User: What is the target?

Advisor: It is a sequence from the peptidase S9 (prolyl oligopeptidase active site region) protein of Indibacter alkaliphilus, possibly a single domain.

User: The binder is an antibody Fv. Where does it sit?

Target: MDKLYTLSDPQIAPDGKSILVVVAKPDTLTNKFKSSIHQVDIATQSSQQLTFDRVSVSSPKWSPSGTQMAFIAADAEKKSQIFVLTMAGGEAKQITNSPTGVLVFSWRPDGKMIAFSQFDEVANKKK

Starting design: VH: EVQLVESGGGLIQPGGSLRLSCAASGLTISRYDMHWVRQAPGKGLEWVSVLDTEGKTNYADSVKGRFTISRNNSKNTLYLQMNSLRAEDTAIYYCARAFLKYLASWGQGTLVTVSS VL: DIQMTQSPSSVSASVGDRVTITCRASQGDSSRLAWYQQKPGKAPQLLIYATDSLQSGVPPRFSGSGSGTDFTLTITSLQPEDFASYYCQQTSSGGRATFGGGTKVEIK

The predicted pose of the binder on its target:
Amino acid sequence: MDKLYTLSDPQIAPDGKSILVVVAKPDTLTNKFKSSIHQVDIATQSSQQLTFDRVSVSSPKWSPSGTQMAFIAADAEKKSQIFVLTMAGGEAKQITNSPTGVLVFSWRPDGKMIAFSQFDEVANKKK
Amino acid sequence: EVQLVESGGGLIQPGGSLRLSCAASGLTISRYDMHWVRQAPGKGLEWVSVLDTEGKTNYADSVKGRFTISRNNSKNTLYLQMNSLRAEDTAIYYCARAFLKYLASWGQGTLVTVSS
Amino acid sequence: DIQMTQSPSSVSASVGDRVTITCRASQGDSSRLAWYQQKPGKAPQLLIYATDSLQSGVPPRFSGSGSGTDFTLTITSLQPEDFASYYCQQTSSGGRATFGGGTKVEIK
């Protein structure tokens, strides 16, 4: 069993007690890396996988209250979108439908909105 | 929304067997440690068993060798096979889903009564 | 092998009272602890995790504290919906959970 993992993009929770991390590991079926986001409790070092069945995920960000996480992953058309999940909850919900893909995002400080940028559309112009 | 729904409880004589089921919706049970916890009438909570994400199991000493925890991933259902039942096994049985080793989601429970 | 000793076993209190419940682990595991609330006829619900972190939707009148083997749940202003049983819980190696004996909070 392959045990080579990489960890990146640590995000400390607002209460300082947990970290979100991106874990990338090789997928021997596709000979590519797959990534998932995990929550790690700092004091006990217990961990919980938060995202599943995705080729790649990136840019985890805690909501200001620490009750949600937002992240970037591909939709069915392979465009980057923002997904949100409730911590300790079930499935992530897609909240954007960018035709060109999401670049970066930030939570509004009250946790009720997300601002994001997207790639420019290819002009089909014209004209 | 996460829901856990237990079933399969009932009245059984000592020495009998029952299989409890816990059907889950809103989550995939193979992704979490899953537990059974029981509560005898008027008493406190007693942990029974865990099935972890790697398929490893553990049991309370009071049920070891008689109870078997398992799951069917295609049905998204957790089971507790209870054999050689005793009067002291009478309880409400809850299934629970762990998050970071804490039991974050609970079903409503199913009553098992072991009585002659 | 962890035993959890929870006290008191019951408390009679009035709306507005401050209630304190303690839980002691038999071993100095230093692991963080959870608290559960169980209303009559209902399943338990996670109230506090990681010793002092409130589960989503739990009102701020609940707080947890403690370290080592000694832990406390405090309700700072008891409300009618808080009359329930409360359980502490710690997890040991192999995923084994251990509950305290419970504390029933009753109206005076």

Advisor: It covers the strand around S46 and Q48, plus loop residues including K17, T44, F52, D53, A88 and E91. Target residues are unprefixed, H: and L: mark the heavy and light chains, and numbering is sequential along each chain. All structures and binding effects here are computed, not measured.

User: What do H:F99W and H:L100S do in CDR-H3?

Advisor: They are predicted to destabilize the complex severely. H:F99 originally rests against Q48, L50 and A88, while H:L100 covers Q39 and S46 through Q48, hydrogen-bonding to Q48 through its backbone. The variant has no reliable pose, leaving either added bulk or lost hydrophobic surface as a possible cause.

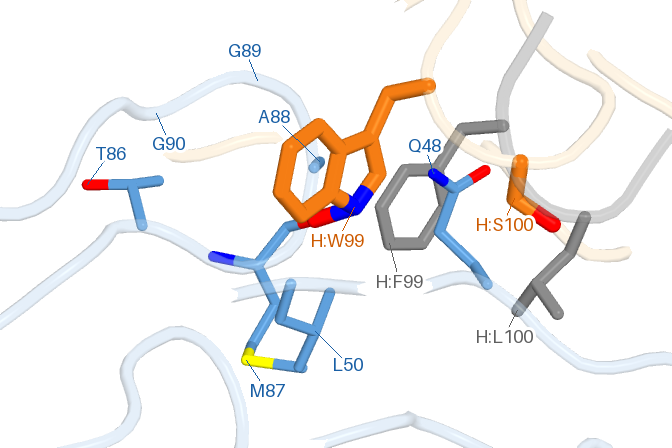
H:F99W and H:L100S near Q48, L50 and A88, with old side chains gray, new ones orange and target residues blue. Only one of the repeated predictions is pictured each time, with dashes for its possible hydrogen bonds; the text follows the consensus of the predictions, so the two can differ.

User: What about H:K56E in CDR-H2?

Advisor: Predicted binding is essentially unchanged, so the starting design remains the running best. Neither side chain keeps contact with the target.

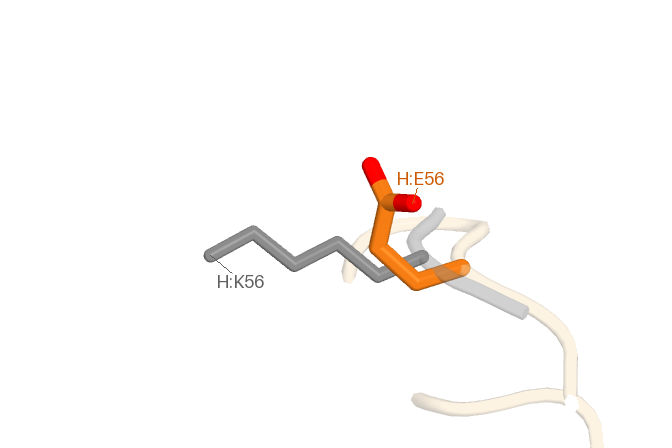
H:K56E, with no target residue close enough to show.

User: And H:L100Q with L:S53T?

Advisor: This variant is expected to be a far weaker binder. It cannot be placed confidently, but polar glutamine may substitute poorly for leucine against the strand, or threonine may disturb the CDR-L2 hydrogen bond to K17.

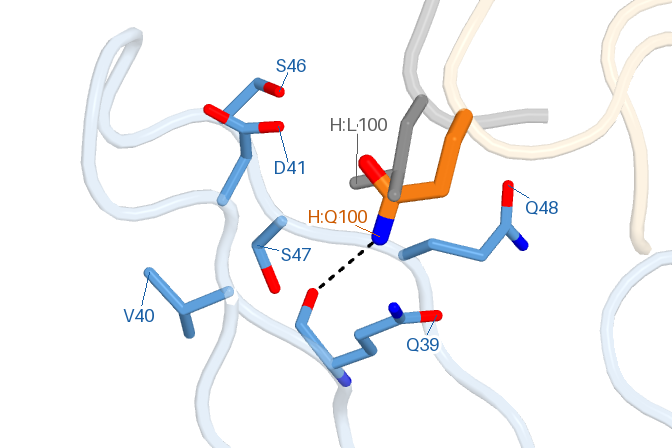
H:L100Q beside Q39 and S46 through Q48.

User: How do H:R31H and H:A98Q fare?

Advisor: They are predicted to improve binding and enter the running best. In CDR-H1, histidine stays against F52 but gives up arginine's salt bridges to D53 and E91. Position H:98 still only grazes Q48. H:V2 gains contact with G89, while H:L100 loses Q39 and S46. These contacts do not readily explain the gain.

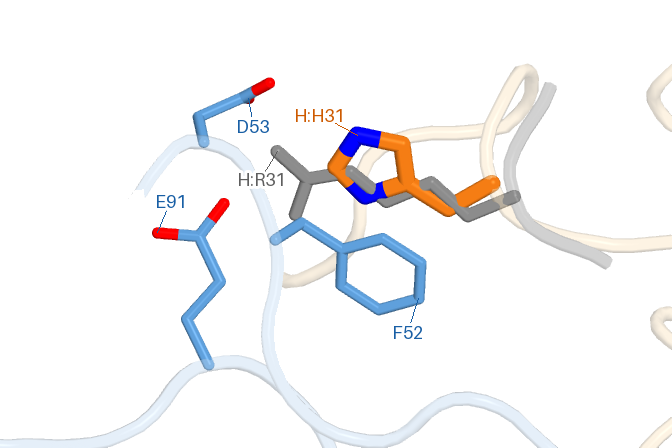
H:R31H near F52, D53 and E91.

User: From there, what about H:Q98E and H:K101Y?

Advisor: The pair is predicted to impair binding sharply. Previously H:Q98 brushes Q48 and H:K101 leans on S46. With no dependable new pose, the roles of the added charge and bulky ring stay unclear.

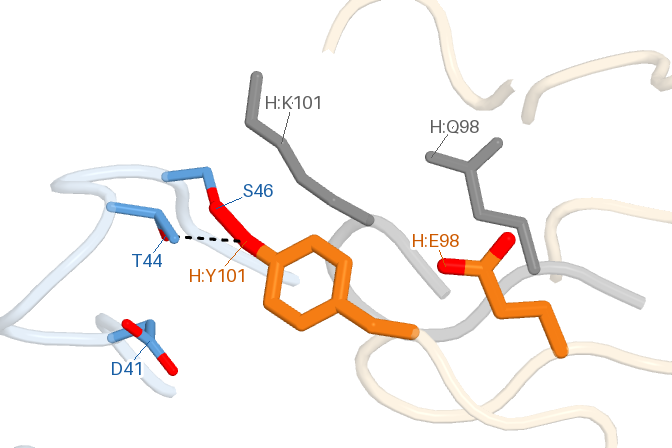
H:K101Y and H:Q98E, with D41, T44 and S46.

User: And H:Y102R with L:S31T?

Advisor: These are predicted to diminish binding. Arginine trades a glancing touch on T44 for a salt bridge to D41, and threonine settles against T44 and Q45. Despite further gains nearby, the H:L100 backbone bond to Q48, H:F99 contact with A88 and L:D52 salt bridge to K17 all disappear, which may outweigh the additions.

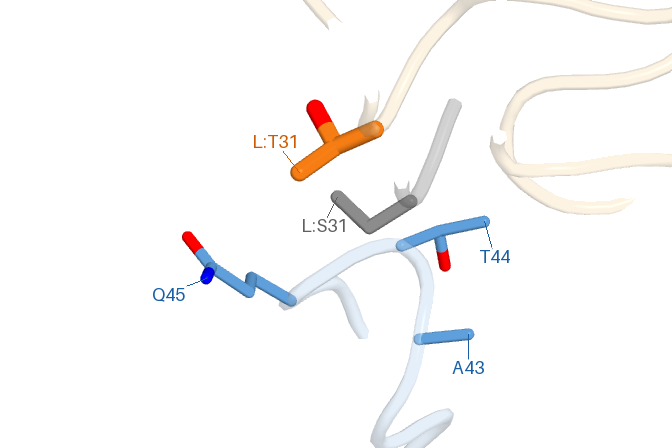
L:S31T beside A43, T44 and Q45.

User: What does H:K101D do alone?

Advisor: It is predicted to stabilize the complex and joins the running best. Where lysine merely lies against S46, aspartate hydrogen-bonds to it, and a short carboxylate is a natural partner for a hydroxyl. H:L100 also regains Q39 and S46, and H:F99 reaches M87, suggesting a better-seated loop.

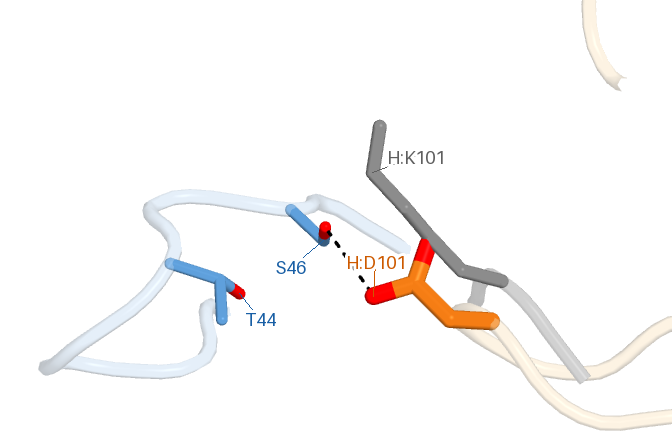
H:K101D next to T44 and S46.

User: What about H:Y32V with L:D52G?

Advisor: A much weaker binder is expected, with no trustworthy pose. The replacements remove both an aromatic ring resting on Q48 and the charge paired with K17, so either loss could matter.

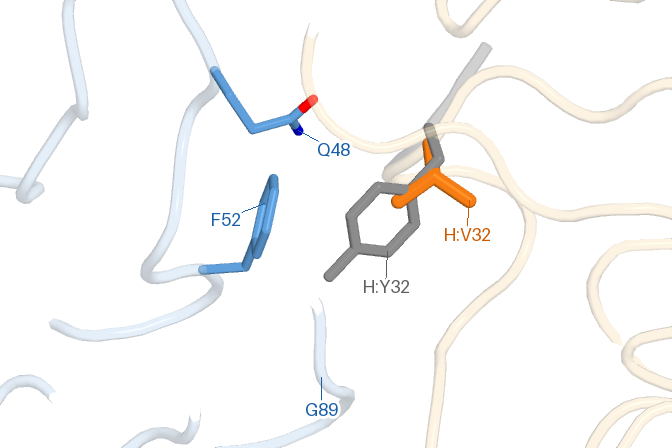
H:Y32V near Q48, F52 and G89.

User: And H:F99I with H:S105Q?

Advisor: Together they are predicted to destabilize the complex. Isoleucine loses L50 and only skims Q48, M87 and A88, perhaps lacking phenylalanine's reach. Glutamine turns a faint contact with A88 into a hydrogen bond to its backbone, but H:R97 loses its own bond there.

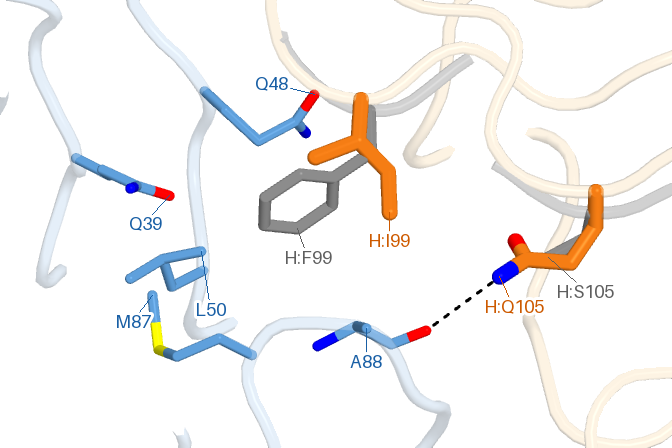
H:F99I and H:S105Q around Q48, L50 and A88.

User: How about H:S30R with L:D29I?

Advisor: This combination is predicted to boost binding and becomes the running best. Serine has no lasting contact, whereas arginine forms a salt bridge with D53. H:H31 now hydrogen-bonds to D53, and H:G26 and H:T28 to E91, although contacts with M87, Q39 and K17 are lost elsewhere. Position L:29 stays off the target, so CDR-H1 is the likelier, though unproven, source of the gain.

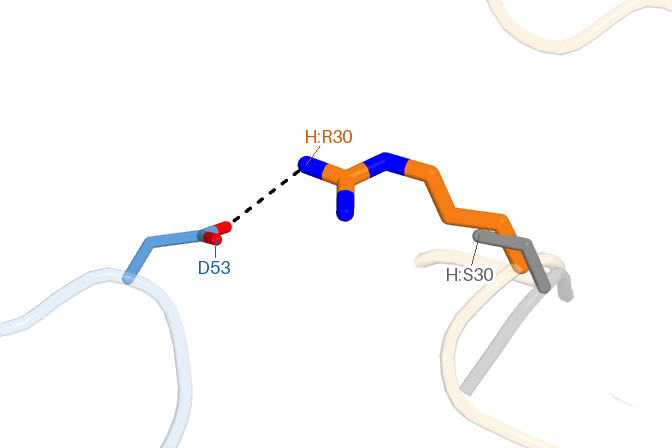
H:S30R beside D53.

User: What happens with the framework replacement L:Y49L?

Advisor: It is predicted to impair binding. Tyrosine just brushes D41, and leucine makes no persistent contact. So small a loss explains little, though the ring may support neighboring loops.

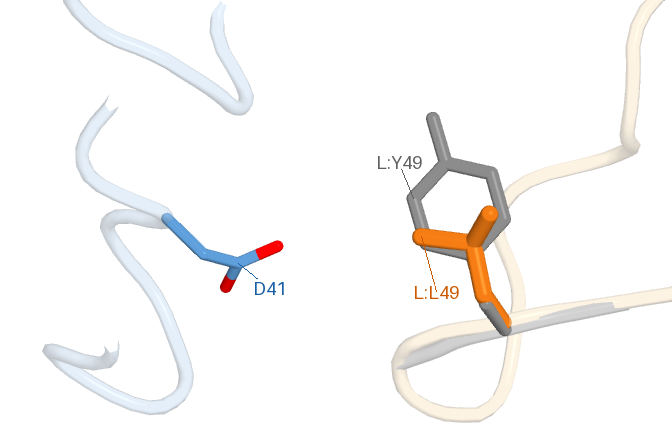
L:Y49L near D41.

User: And H:F99M with L:S53T?

Advisor: Predicted binding holds about level, so neither is kept. Methionine, long and flexible, retains Q48 and A88 but not L50, while threonine sits closer against K17. H:Y32 loses Q48, and L:R32 loses its hydrogen bonds to T44 and S46. Tolerance of L:S53T here points toward H:L100Q as the problem in their earlier pairing.

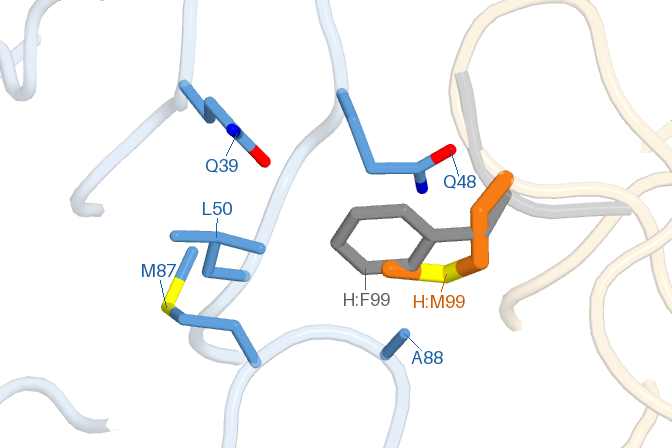
H:F99M near Q48, L50 and A88.

User: What about H:Y32H with L:S53D?

Advisor: They are predicted to diminish binding greatly, and the pose becomes uncertain. Tyrosine spans Q48 and F52, which the smaller histidine may fail to do. Aspartate replaces a serine that only grazes K17, and its share cannot be separated.

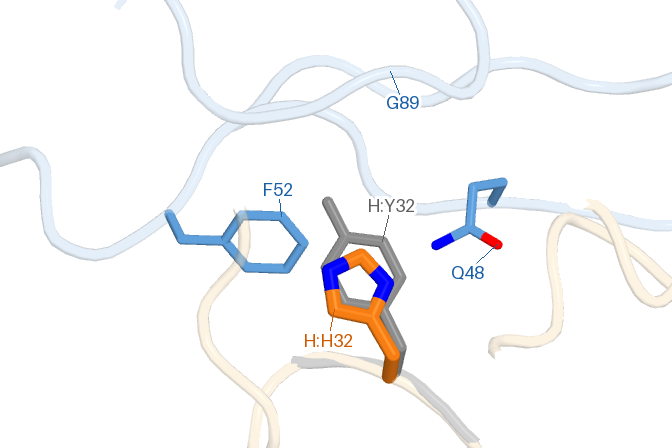
H:Y32H laid onto the earlier design's pose, near Q48, F52 and G89.

User: And H:R30K with H:L100N?

Advisor: The variant is expected to be a much weaker binder. Lysine keeps the positive charge but not the salt bridge to D53. Asparagine preserves the backbone bond to Q48 yet loses leucine's packing along S46 through Q48. Both losses may contribute.

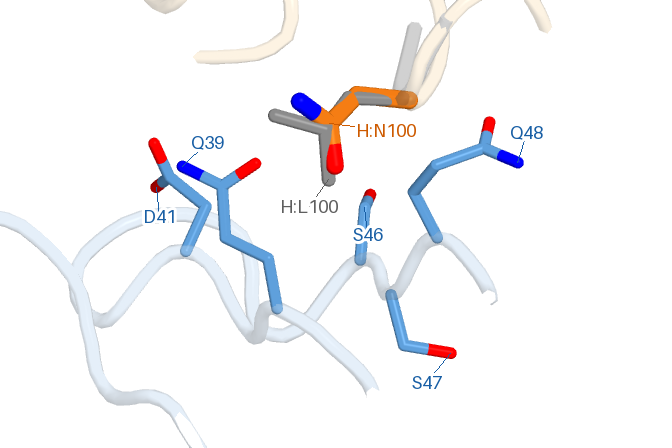
H:L100N alongside S46, S47 and Q48.

User: What does L:R32K do in CDR-L1?

Advisor: It leaves predicted binding about where it is, and arginine stays. Lysine still rests on T44 but drops the hydrogen bonds to the T44 backbone and S46, suggesting that these add little.

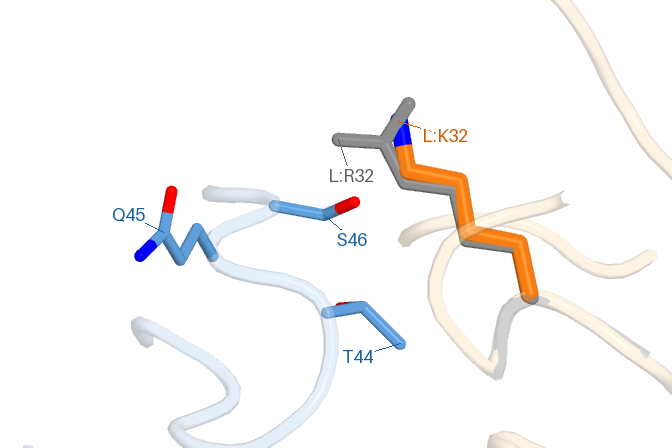
L:R32K beside T44, Q45 and S46.

User: How do H:L100S and L:S30T fare?

Advisor: The pair is predicted to impair binding. Serine at H:100 keeps the backbone bond to Q48 but no longer covers the strand, while L:30 loses faint contacts with A43 and T44. Leucine's missing hydrophobic surface seems the likelier cause.

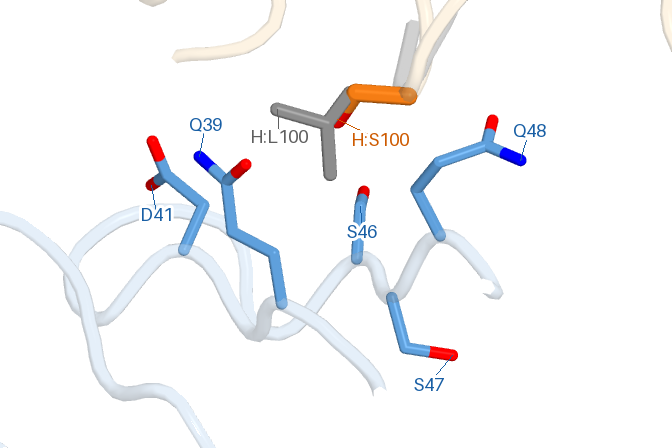
H:L100S alongside S46, S47 and Q48.

User: And H:T28Y with L:S31N?

Advisor: No real change in binding is predicted, and neither is carried forward. Tyrosine lies against E91 where threonine hydrogen-bonds to it, perhaps an even trade. Position L:31 only skims T44 either way.

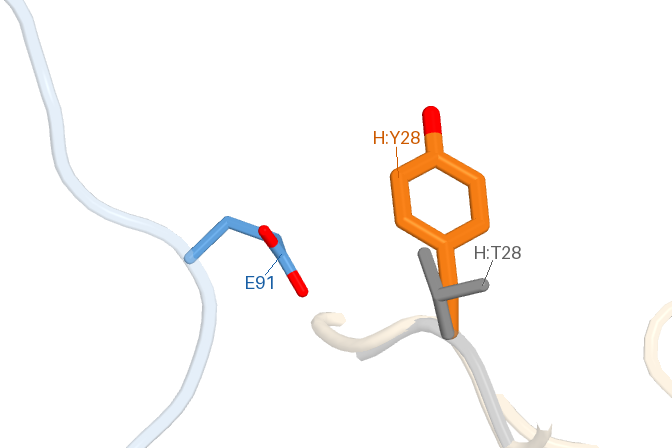
H:T28Y next to E91.

User: Which design is best overall?

Advisor: The one carrying H:S30R, H:R31H, H:A98Q, H:K101D and L:D29I is expected to be a far stronger binder than the starting design.

Final design: VH: EVQLVESGGGLIQPGGSLRLSCAASGLTIRHYDMHWVRQAPGKGLEWVSVLDTEGKTNYADSVKGRFTISRNNSKNTLYLQMNSLRAEDTAIYYCARQFLDYLASWGQGTLVTVSS VL: DIQMTQSPSSVSASVGDRVTITCRASQGISSRLAWYQQKPGKAPQLLIYATDSLQSGVPPRFSGSGSGTDFTLTITSLQPEDFASYYCQQTSSGGRATFGGGTKVEIK

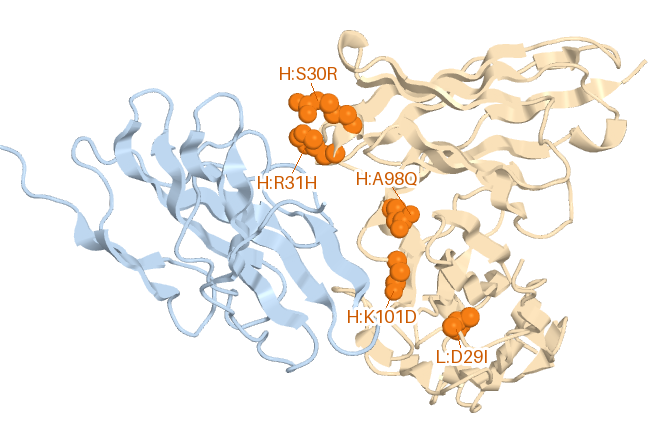
The final complex, with the target pale blue, the binder pale orange and side chains that differ from the start as orange spheres.

User: What does this target want from a binder?

Advisor: The predictions favor a hydrophobic CDR-H3 center: leucine at H:100 along S46 through Q48, with its backbone bonded to Q48, and phenylalanine at H:99 against Q48, L50 and A88, where methionine also appears tolerable. Tyrosine at H:32 spans Q48 and F52.

Around that center, they favor well-matched polar partners: aspartate at H:101 for T44 and S46, arginine at H:30 and histidine at H:31 for D53, H:R97 for the A88 and G89 backbone, and L:D52 for K17. Tyrosine is preferred over leucine at L:49, while H:28, H:56 and L:32 look more forgiving.

They disfavor polar side chains at H:100, smaller ones at H:32, and new salt bridges that come at the cost of existing central contacts, though those warnings all rest on paired replacements.